Student: The target is a pyridoxamine 5'-phosphate oxidase family protein from Actinomycetes: MMPRRHQITMTPAEIADFLDREKTLVLGVQRPEAPHLTAMWFVRRGSDLLLWTYARSQKAVSARRHGRASVLVESGTTYETLQGLSADCDVEIVEDPDDVLAIGAAIADRYGSAMLSADSADGRAAELRAAGRRRIGLVLHPTRYRTWDHRKLGATTTTTAT

The starting minibinder is: GELTSAAALRALPTEEDRELMLRRARQLRQPQDINLDDPEEVKHLFNVLFKFMDENSESFAKSGVTEEEKEEIRQAVLKILKEEQ

Backbone model:
Amino acid sequence: MMPRRHQITMTPAEIADFLDREKTLVLGVQRPEAPHLTAMWFVRRGSDLLLWTYARSQKAVSARRHGRASVLVESGTTYETLQGLSADCDVEIVEDPDDVLAIGAAIADRYGSAMLSADSADGRAAELRAAGRRRIGLVLHPTRYRTWDHRKLGATTTTTAT
Amino acid sequence: GELTSAAALRALPTEEDRELMLRRARQLRQPQDINLDDPEEVKHLFNVLFKFMDENSESFAKSGVTEEEKEEIRQAVLKILKEEQ
């Protein structure tokens, strides 16, 4: 018996493609009363997800204290096009300034002029260093995925009908 | 003195420009985790925001907003963002 869940899960390659396409990740971190959820810019590096955040932010404090976070990335405007990924992650804190800057640079490569405004390469580098001065990196290591791609329901249904 | 957010944003050419700028400022702030109490982060946010306005609003691009007017706009938008969170 083939459960419907297996028919719509993403493969590792599909997960990578989805994460390279979708621009915003919801980060969930633990708090005493309720989780703190925020939309974040991110970049994929292999199976890892790279973010950076202000060192004294609630996200940074929680990640440092608990070493865990959750992520959600989703899209689709109709039932037949819903896609999503939820993951439980271990969190690695990055504090070395050169490593933090490297994470910031990777994010900036993805978001371009939405993130850095200077017209010259030297100006953009200076902006990036300034933005990173009081930040840390968060490297998320997914330990468990839950994925769904409703476009596979249509493809499976169409194949069966013919 | 004390300016209302609407009054301070009158340096922008149109009401559509005021709404576009505020919407974009909100969209940029959260995903980057901008610290509104850090002058360098605020300066960065507004450099990106003004470039966006130049690129996405013909009326703003043609308006010749002065550096003094940009500072007024910056302070007004910053006040609004701080009041919202």

Tutor: All structures and outcomes here are computed predictions, untested by experiment.

Student: The binder's Glu40 forms a salt bridge with the target's Arg133. Does alanine in its place weaken or strengthen binding?

Tutor: It is predicted to weaken it. No reliable pose emerges, perhaps because alanine cannot pair with the positive charge.

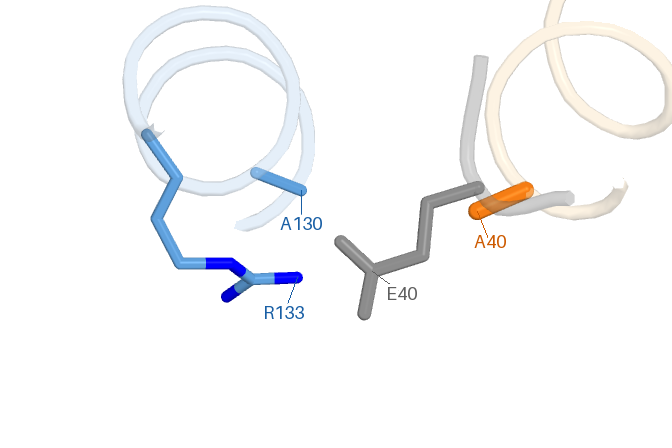
Alanine (orange) in place of Glu40 (gray), with target Ala130 and Arg133 (blue). These views use one predicted model apiece and draw its polar contacts as dashes; some don't hold up in repeat predictions, and the text doesn't count them.

Student: I'm thinking about glycine in place of Asn35, a binder loop residue resting on target Tyr54. Worth it?

Tutor: Probably not; binding is predicted to fall. The binder's placement becomes uncertain. Glycine offers the ring no side chain and may loosen the loop.

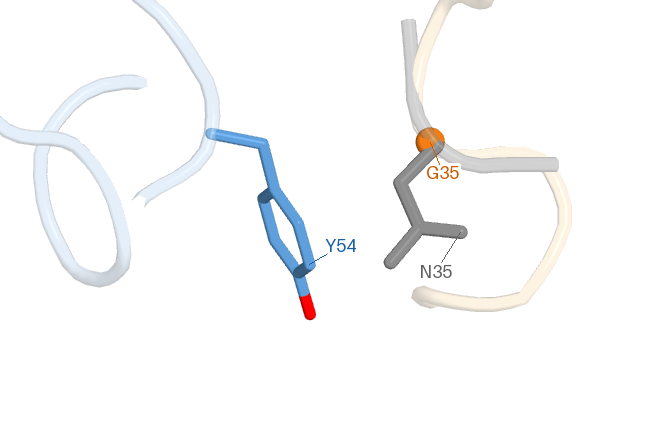
Glycine in place of Asn35, overlaid on the earlier pose, with target Tyr54.

Student: Would glutamate in place of Asn47, which grazes target Ser117, hurt binding?

Tutor: Yes, it's predicted to hurt. The binder finds no convincing position, which so faint a contact doesn't explain.

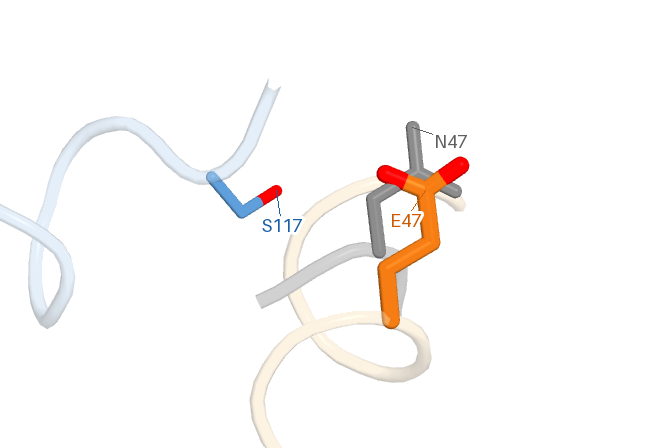
Glutamate in place of Asn47, with target Ser117.

Student: Binder Leu28 lies against target Trp41. Compared with the template, our best design so far, does phenylalanine there improve binding?

Tutor: No, predicted binding declines, and the pose is unclear. A rigid ring may fit this space poorly.

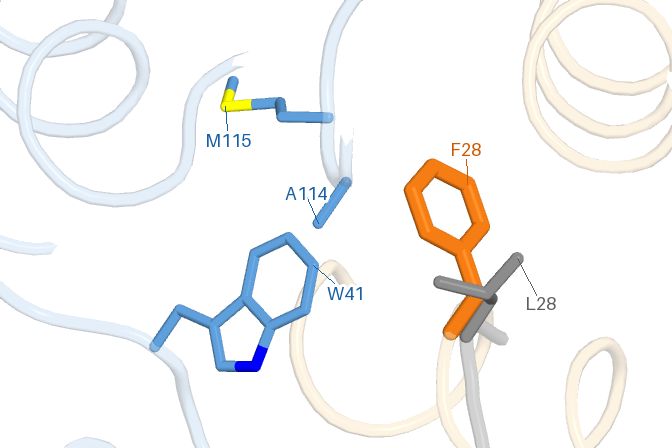
Phenylalanine in place of Leu28, with target Trp41, Ala114 and Met115.

Student: Does tryptophan in place of Glu40, the partner of target Arg133, weaken or strengthen binding?

Tutor: It weakens predicted binding greatly, leaving no dependable pose. As with alanine the charge is gone, and the added bulk may compound that.

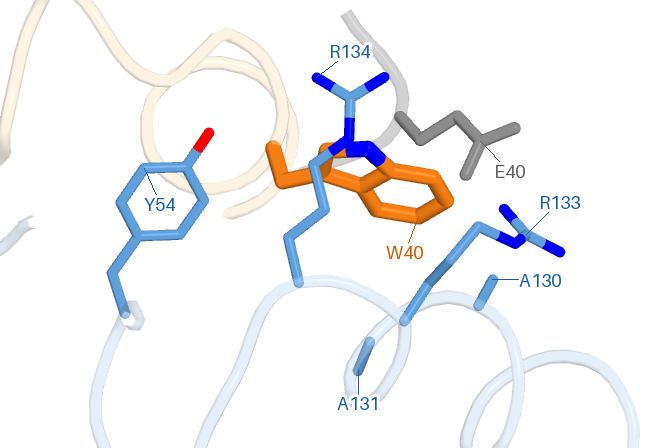
Tryptophan in place of Glu40, overlaid on the earlier pose, with target Tyr54, Arg133 and Arg134.

Student: Binder Gln32 touches target Trp41, and its backbone hydrogen-bonds to target Arg135. Is threonine worth trying there?

Tutor: Probably not; binding is expected to fall. The arrangement is uncertain, but threonine is short and branched near the backbone, which may suit this helix position badly.

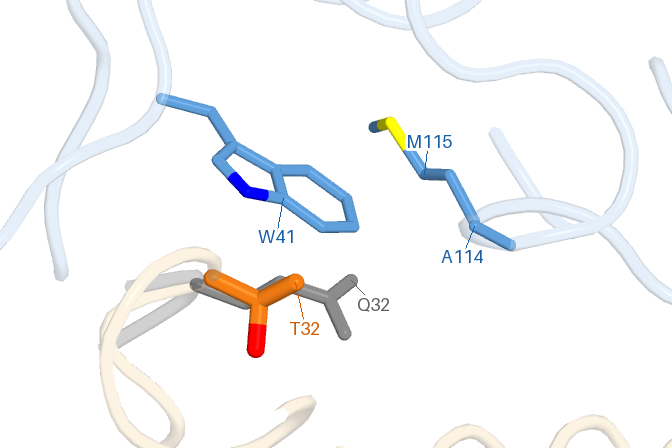
Threonine in place of Gln32, with target Trp41, Ala114 and Met115.

Student: Binder Pro31 sits against target Met40 and Trp41, sharing a backbone hydrogen bond with the latter. Would asparagine in its place hurt?

Tutor: No, it's predicted to help, actually, and this becomes the template. Asn31 keeps only the packing against Trp41, while binder Gln32 gains contact with target Met115. Removing proline's rigid ring may let this stretch settle better.

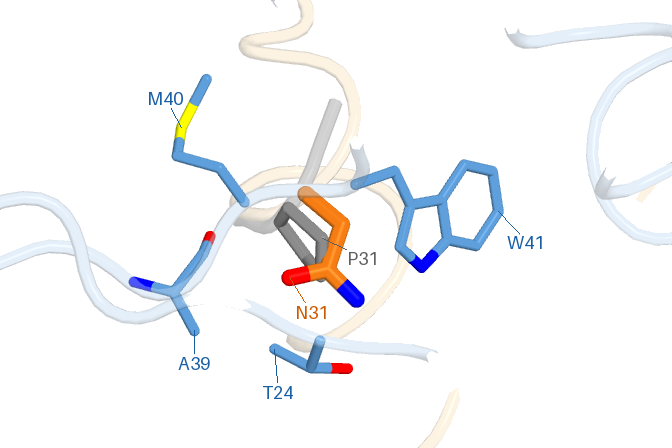
Asparagine in place of Pro31, with target Thr24, Ala39, Met40 and Trp41.

Student: This round puts histidine in place of Gln30, which skims target Ala39 and Met40, and valine in place of Glu41, which touches target Tyr54 and salt-bridges to target Arg135. Does binding improve on the template?

Tutor: No, modelled binding declines sharply, without a trustworthy pose. The loss of the acid is a plausible cause, but the two changes can't be separated.

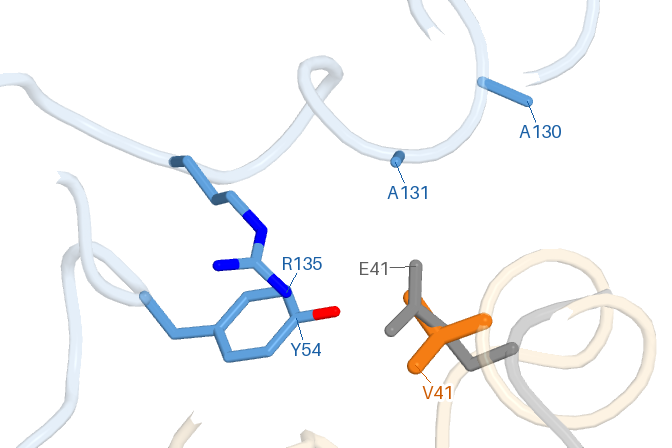
Valine in place of Glu41, with target Tyr54 and Arg135.

Student: Does aspartate in place of Glu41, keeping the charge that faces target Arg135, weaken or strengthen binding?

Tutor: It weakens it in the prediction, and the placement is doubtful. In this template, the shorter acid may struggle to reach the arginine.

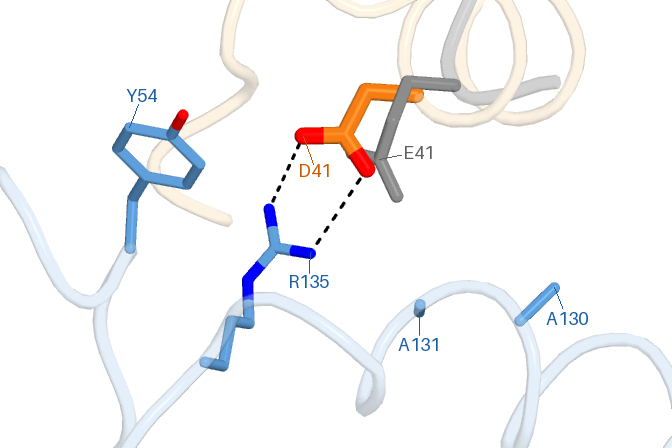
Aspartate in place of Glu41, with target Tyr54 and Arg135.

Student: Asp33, in the binder's loop, hydrogen-bonds to target Thr53 and the backbone of target Tyr54. It also salt-bridges to target Lys59, while its own backbone bonds to target Arg135. Is alanine worthwhile there?

Tutor: Probably not; a large fall in binding is predicted, with no settled pose. Alanine can make none of those side-chain bonds, which likely anchor the loop.

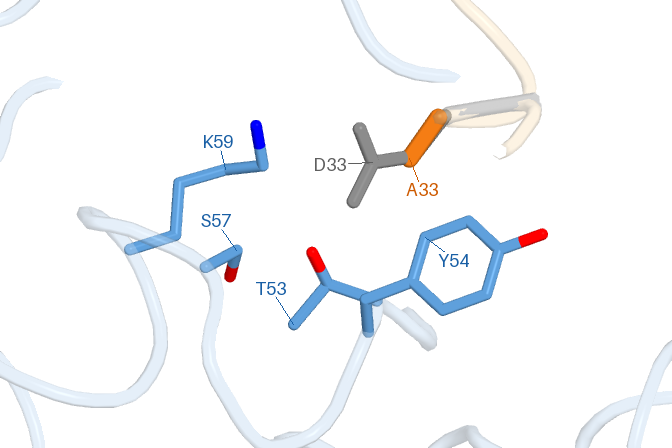
Alanine in place of Asp33, overlaid on the earlier pose, with target Thr53, Tyr54 and Lys59.

Student: Would glutamine in place of Glu41, beside target Tyr54 and Arg135, hurt?

Tutor: Yes, it's predicted to hurt badly, and no clear complex emerges. Glutamine has glutamate's length without its charge, suggesting that the salt bridge matters.

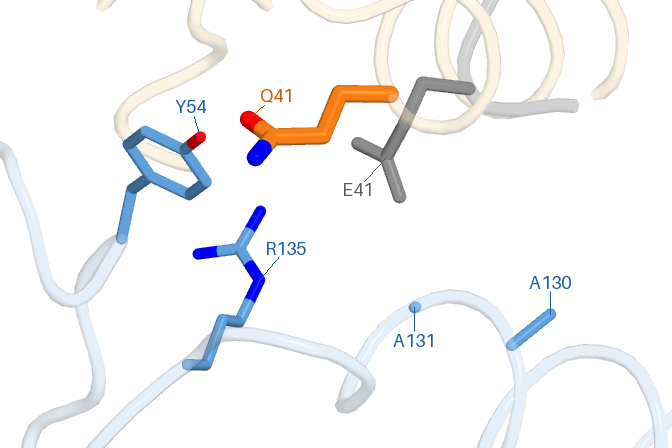
Glutamine in place of Glu41, with target Tyr54 and Arg135.

Student: Compared with the template, does glycine in place of Asn31, which leans on target Trp41, improve binding?

Tutor: Yes, predicted binding improves greatly, so this is the new template. Gly31 restores the backbone hydrogen bond with Trp41. Having no side chain probably lets the backbones approach without proline's constraints.

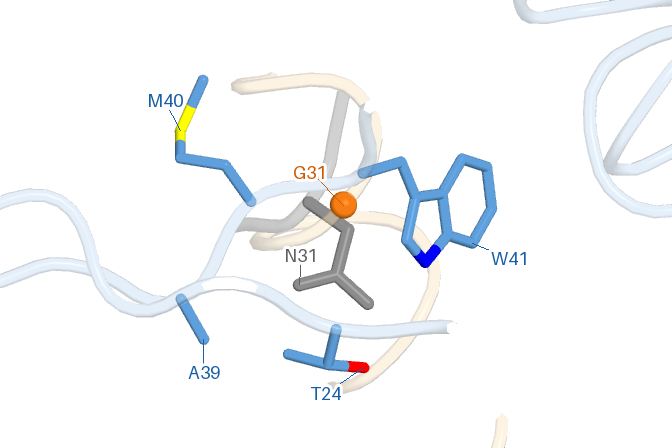
Glycine in place of Asn31, with target Thr24, Ala39, Met40 and Trp41.

Student: Next is methionine in place of both Leu28 and Gln32. The leucine touches target Trp41 and Ala114; the glutamine touches target Trp41 and Met115. Does binding weaken or strengthen?

Tutor: It is predicted to strengthen, and both changes enter the template. Each methionine contacts Trp41 and Met115. Met32 also reaches target Trp52 and keeps the backbone bond to target Arg135, though binder Asp33 loses contact with target Met40. Flexible, nonpolar chains seem to suit this hydrophobic patch, but neither change can be credited alone.

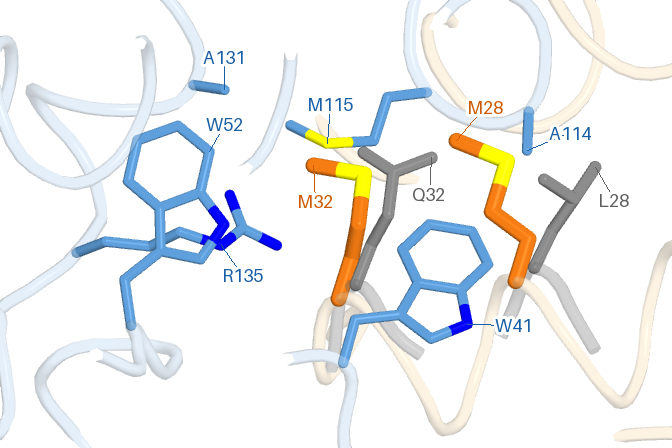
Methionines in place of Leu28 and Gln32, with target Trp41, Trp52 and Met115.

Student: What about phenylalanine in place of Asn35, against target Tyr54, with arginine in place of Asn47, which brushes target Ser117? Worth it?

Tutor: Probably not; computed binding drops steeply, and the pose is unresolved. Either larger side chain could be responsible.

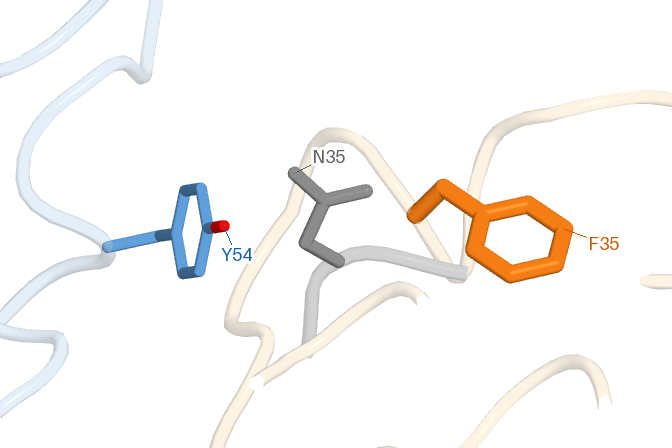
Phenylalanine in place of Asn35, overlaid on the earlier pose, with target Tyr54.

Student: Val48, in the binder's second helix, nestles against target Met115, Leu116 and Ser117. Would histidine in its place hurt?

Tutor: Yes, it's expected to hurt. His48 touches target Ala114 and Ser117. Binder His44 loses its hydrogen bond to Met115's backbone and its contact with Leu116, and binder Met28 leaves target Trp41. The larger, polar ring may displace the target's loop.

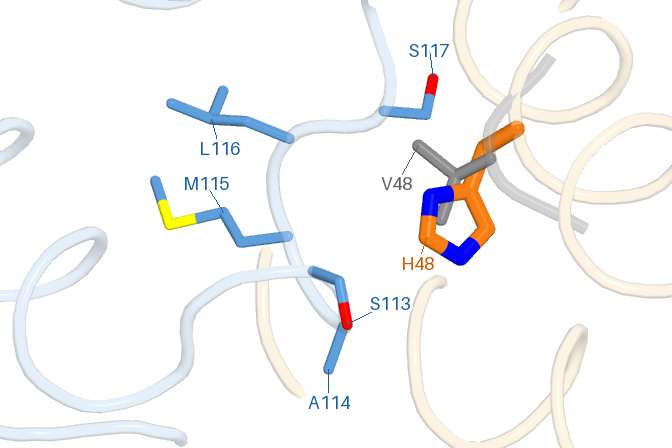
Histidine in place of Val48, with target Ser113 through Ser117.

Student: Now take histidine in place of Asn35 and aspartate in place of Glu41. Both old residues touch target Tyr54, and the glutamate pairs with target Arg134 and Arg135. Does binding improve on the template?

Tutor: No, predicted binding is on a par, and the template stays. The new residues keep the Tyr54 contacts and salt bridges, while binder His44 and Val48 lose contact with target Leu116 and Met115, respectively. So aspartate can reach in this setting; whether histidine or the intervening changes allow that is unclear.

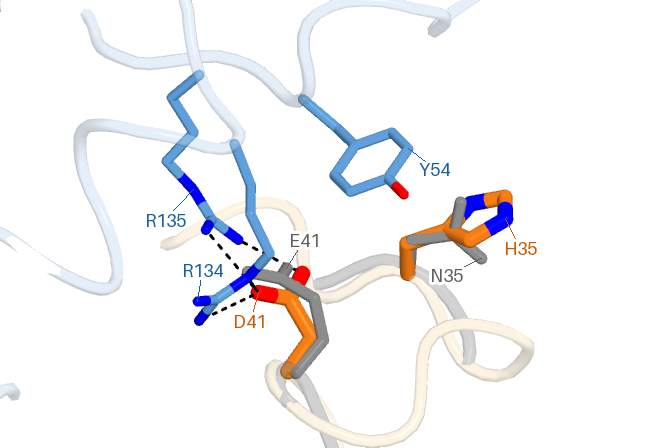
Aspartate in place of Glu41 and histidine in place of Asn35, with target Tyr54, Arg134 and Arg135.

Student: Does tyrosine in place of Gly31, whose backbone bonds to target Trp41, weaken or strengthen binding?

Tutor: It weakens modelled binding severely. Tyr31 touches target Thr24, Ala39 and Trp41, but the backbone bond disappears. Binder Met28, Met32 and His44 also lose contact with target Trp41, Trp52 and Leu116, respectively. The ring probably props the chains apart.

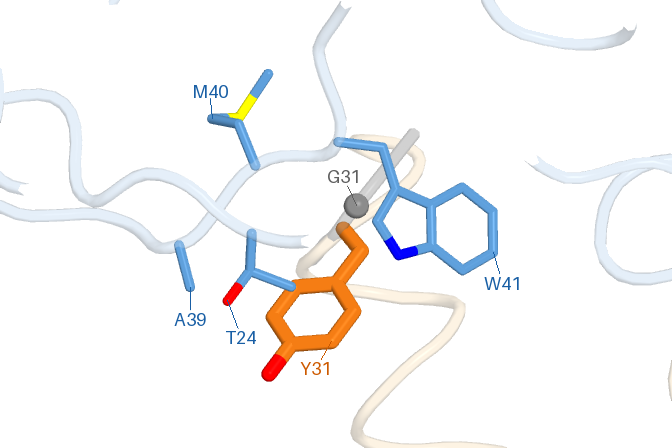
Tyrosine in place of Gly31, with target Thr24, Ala39, Met40 and Trp41.

Student: Is tyrosine in place of Asn35, next to target Tyr54, worth a try?

Tutor: Probably not; binding is predicted to fall a long way, with no credible pose. Together with the phenylalanine round, this suggests that large aromatic rings fit poorly here.

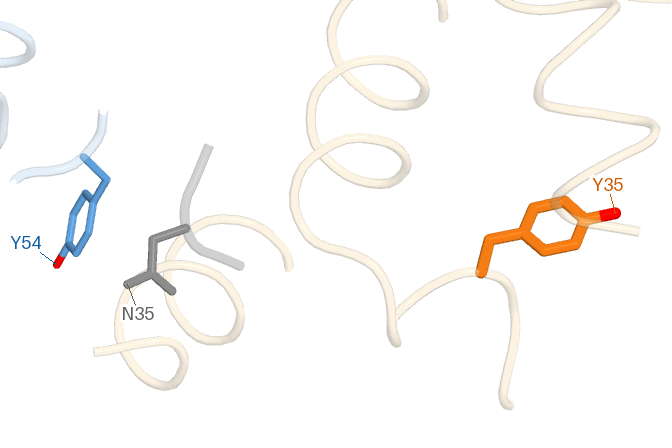
Tyrosine in place of Asn35, overlaid on the earlier pose, with target Tyr54.

Student: Which design comes out best?

Tutor: The one carrying Met28, Gly31 and Met32, which has a confidently modelled interface and is predicted to bind far better than the start: GELTSAAALRALPTEEDRELMLRRARQMRQGMDINLDDPEEVKHLFNVLFKFMDENSESFAKSGVTEEEKEEIRQAVLKILKEEQ

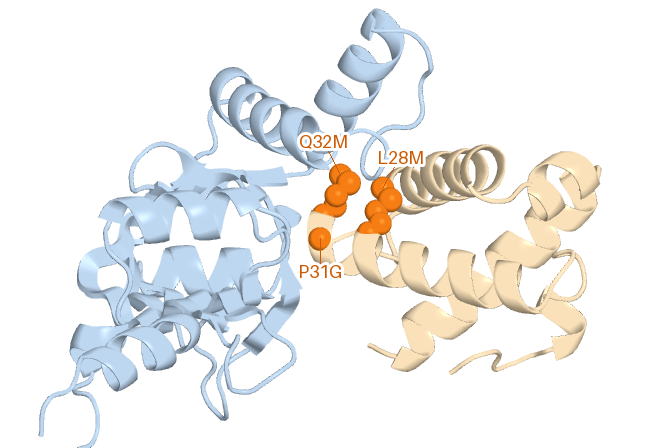
The final complex, with the target pale blue, the binder pale orange and changed side chains as orange spheres.

Student: So what does this target want from a binder?

Tutor: In the binder's first helix, the predictions favor glycine at 31, bonded backbone to backbone with target Trp41. They also favor methionines at 28 and 32, tested only together, against the target's Trp41, Trp52 and Met115 patch.

Acids are favored opposite the target's positive charges: aspartate at 33 for Lys59 and nearby hydrogen bonds, and glutamate at 40 and 41 by the Arg133 to Arg135 stretch. Compact Val48 suits the target's Met115 to Ser117 loop. Binder His44 and Lys51 hydrogen-bond to that loop too, though no round varies them.

The predictions also favor keeping asparagine at 35 and 47. They argue against neutralizing those acids, against threonine at 32 or glycine at 35, and against bulky rings at 28, 31, 35, 40 or 48.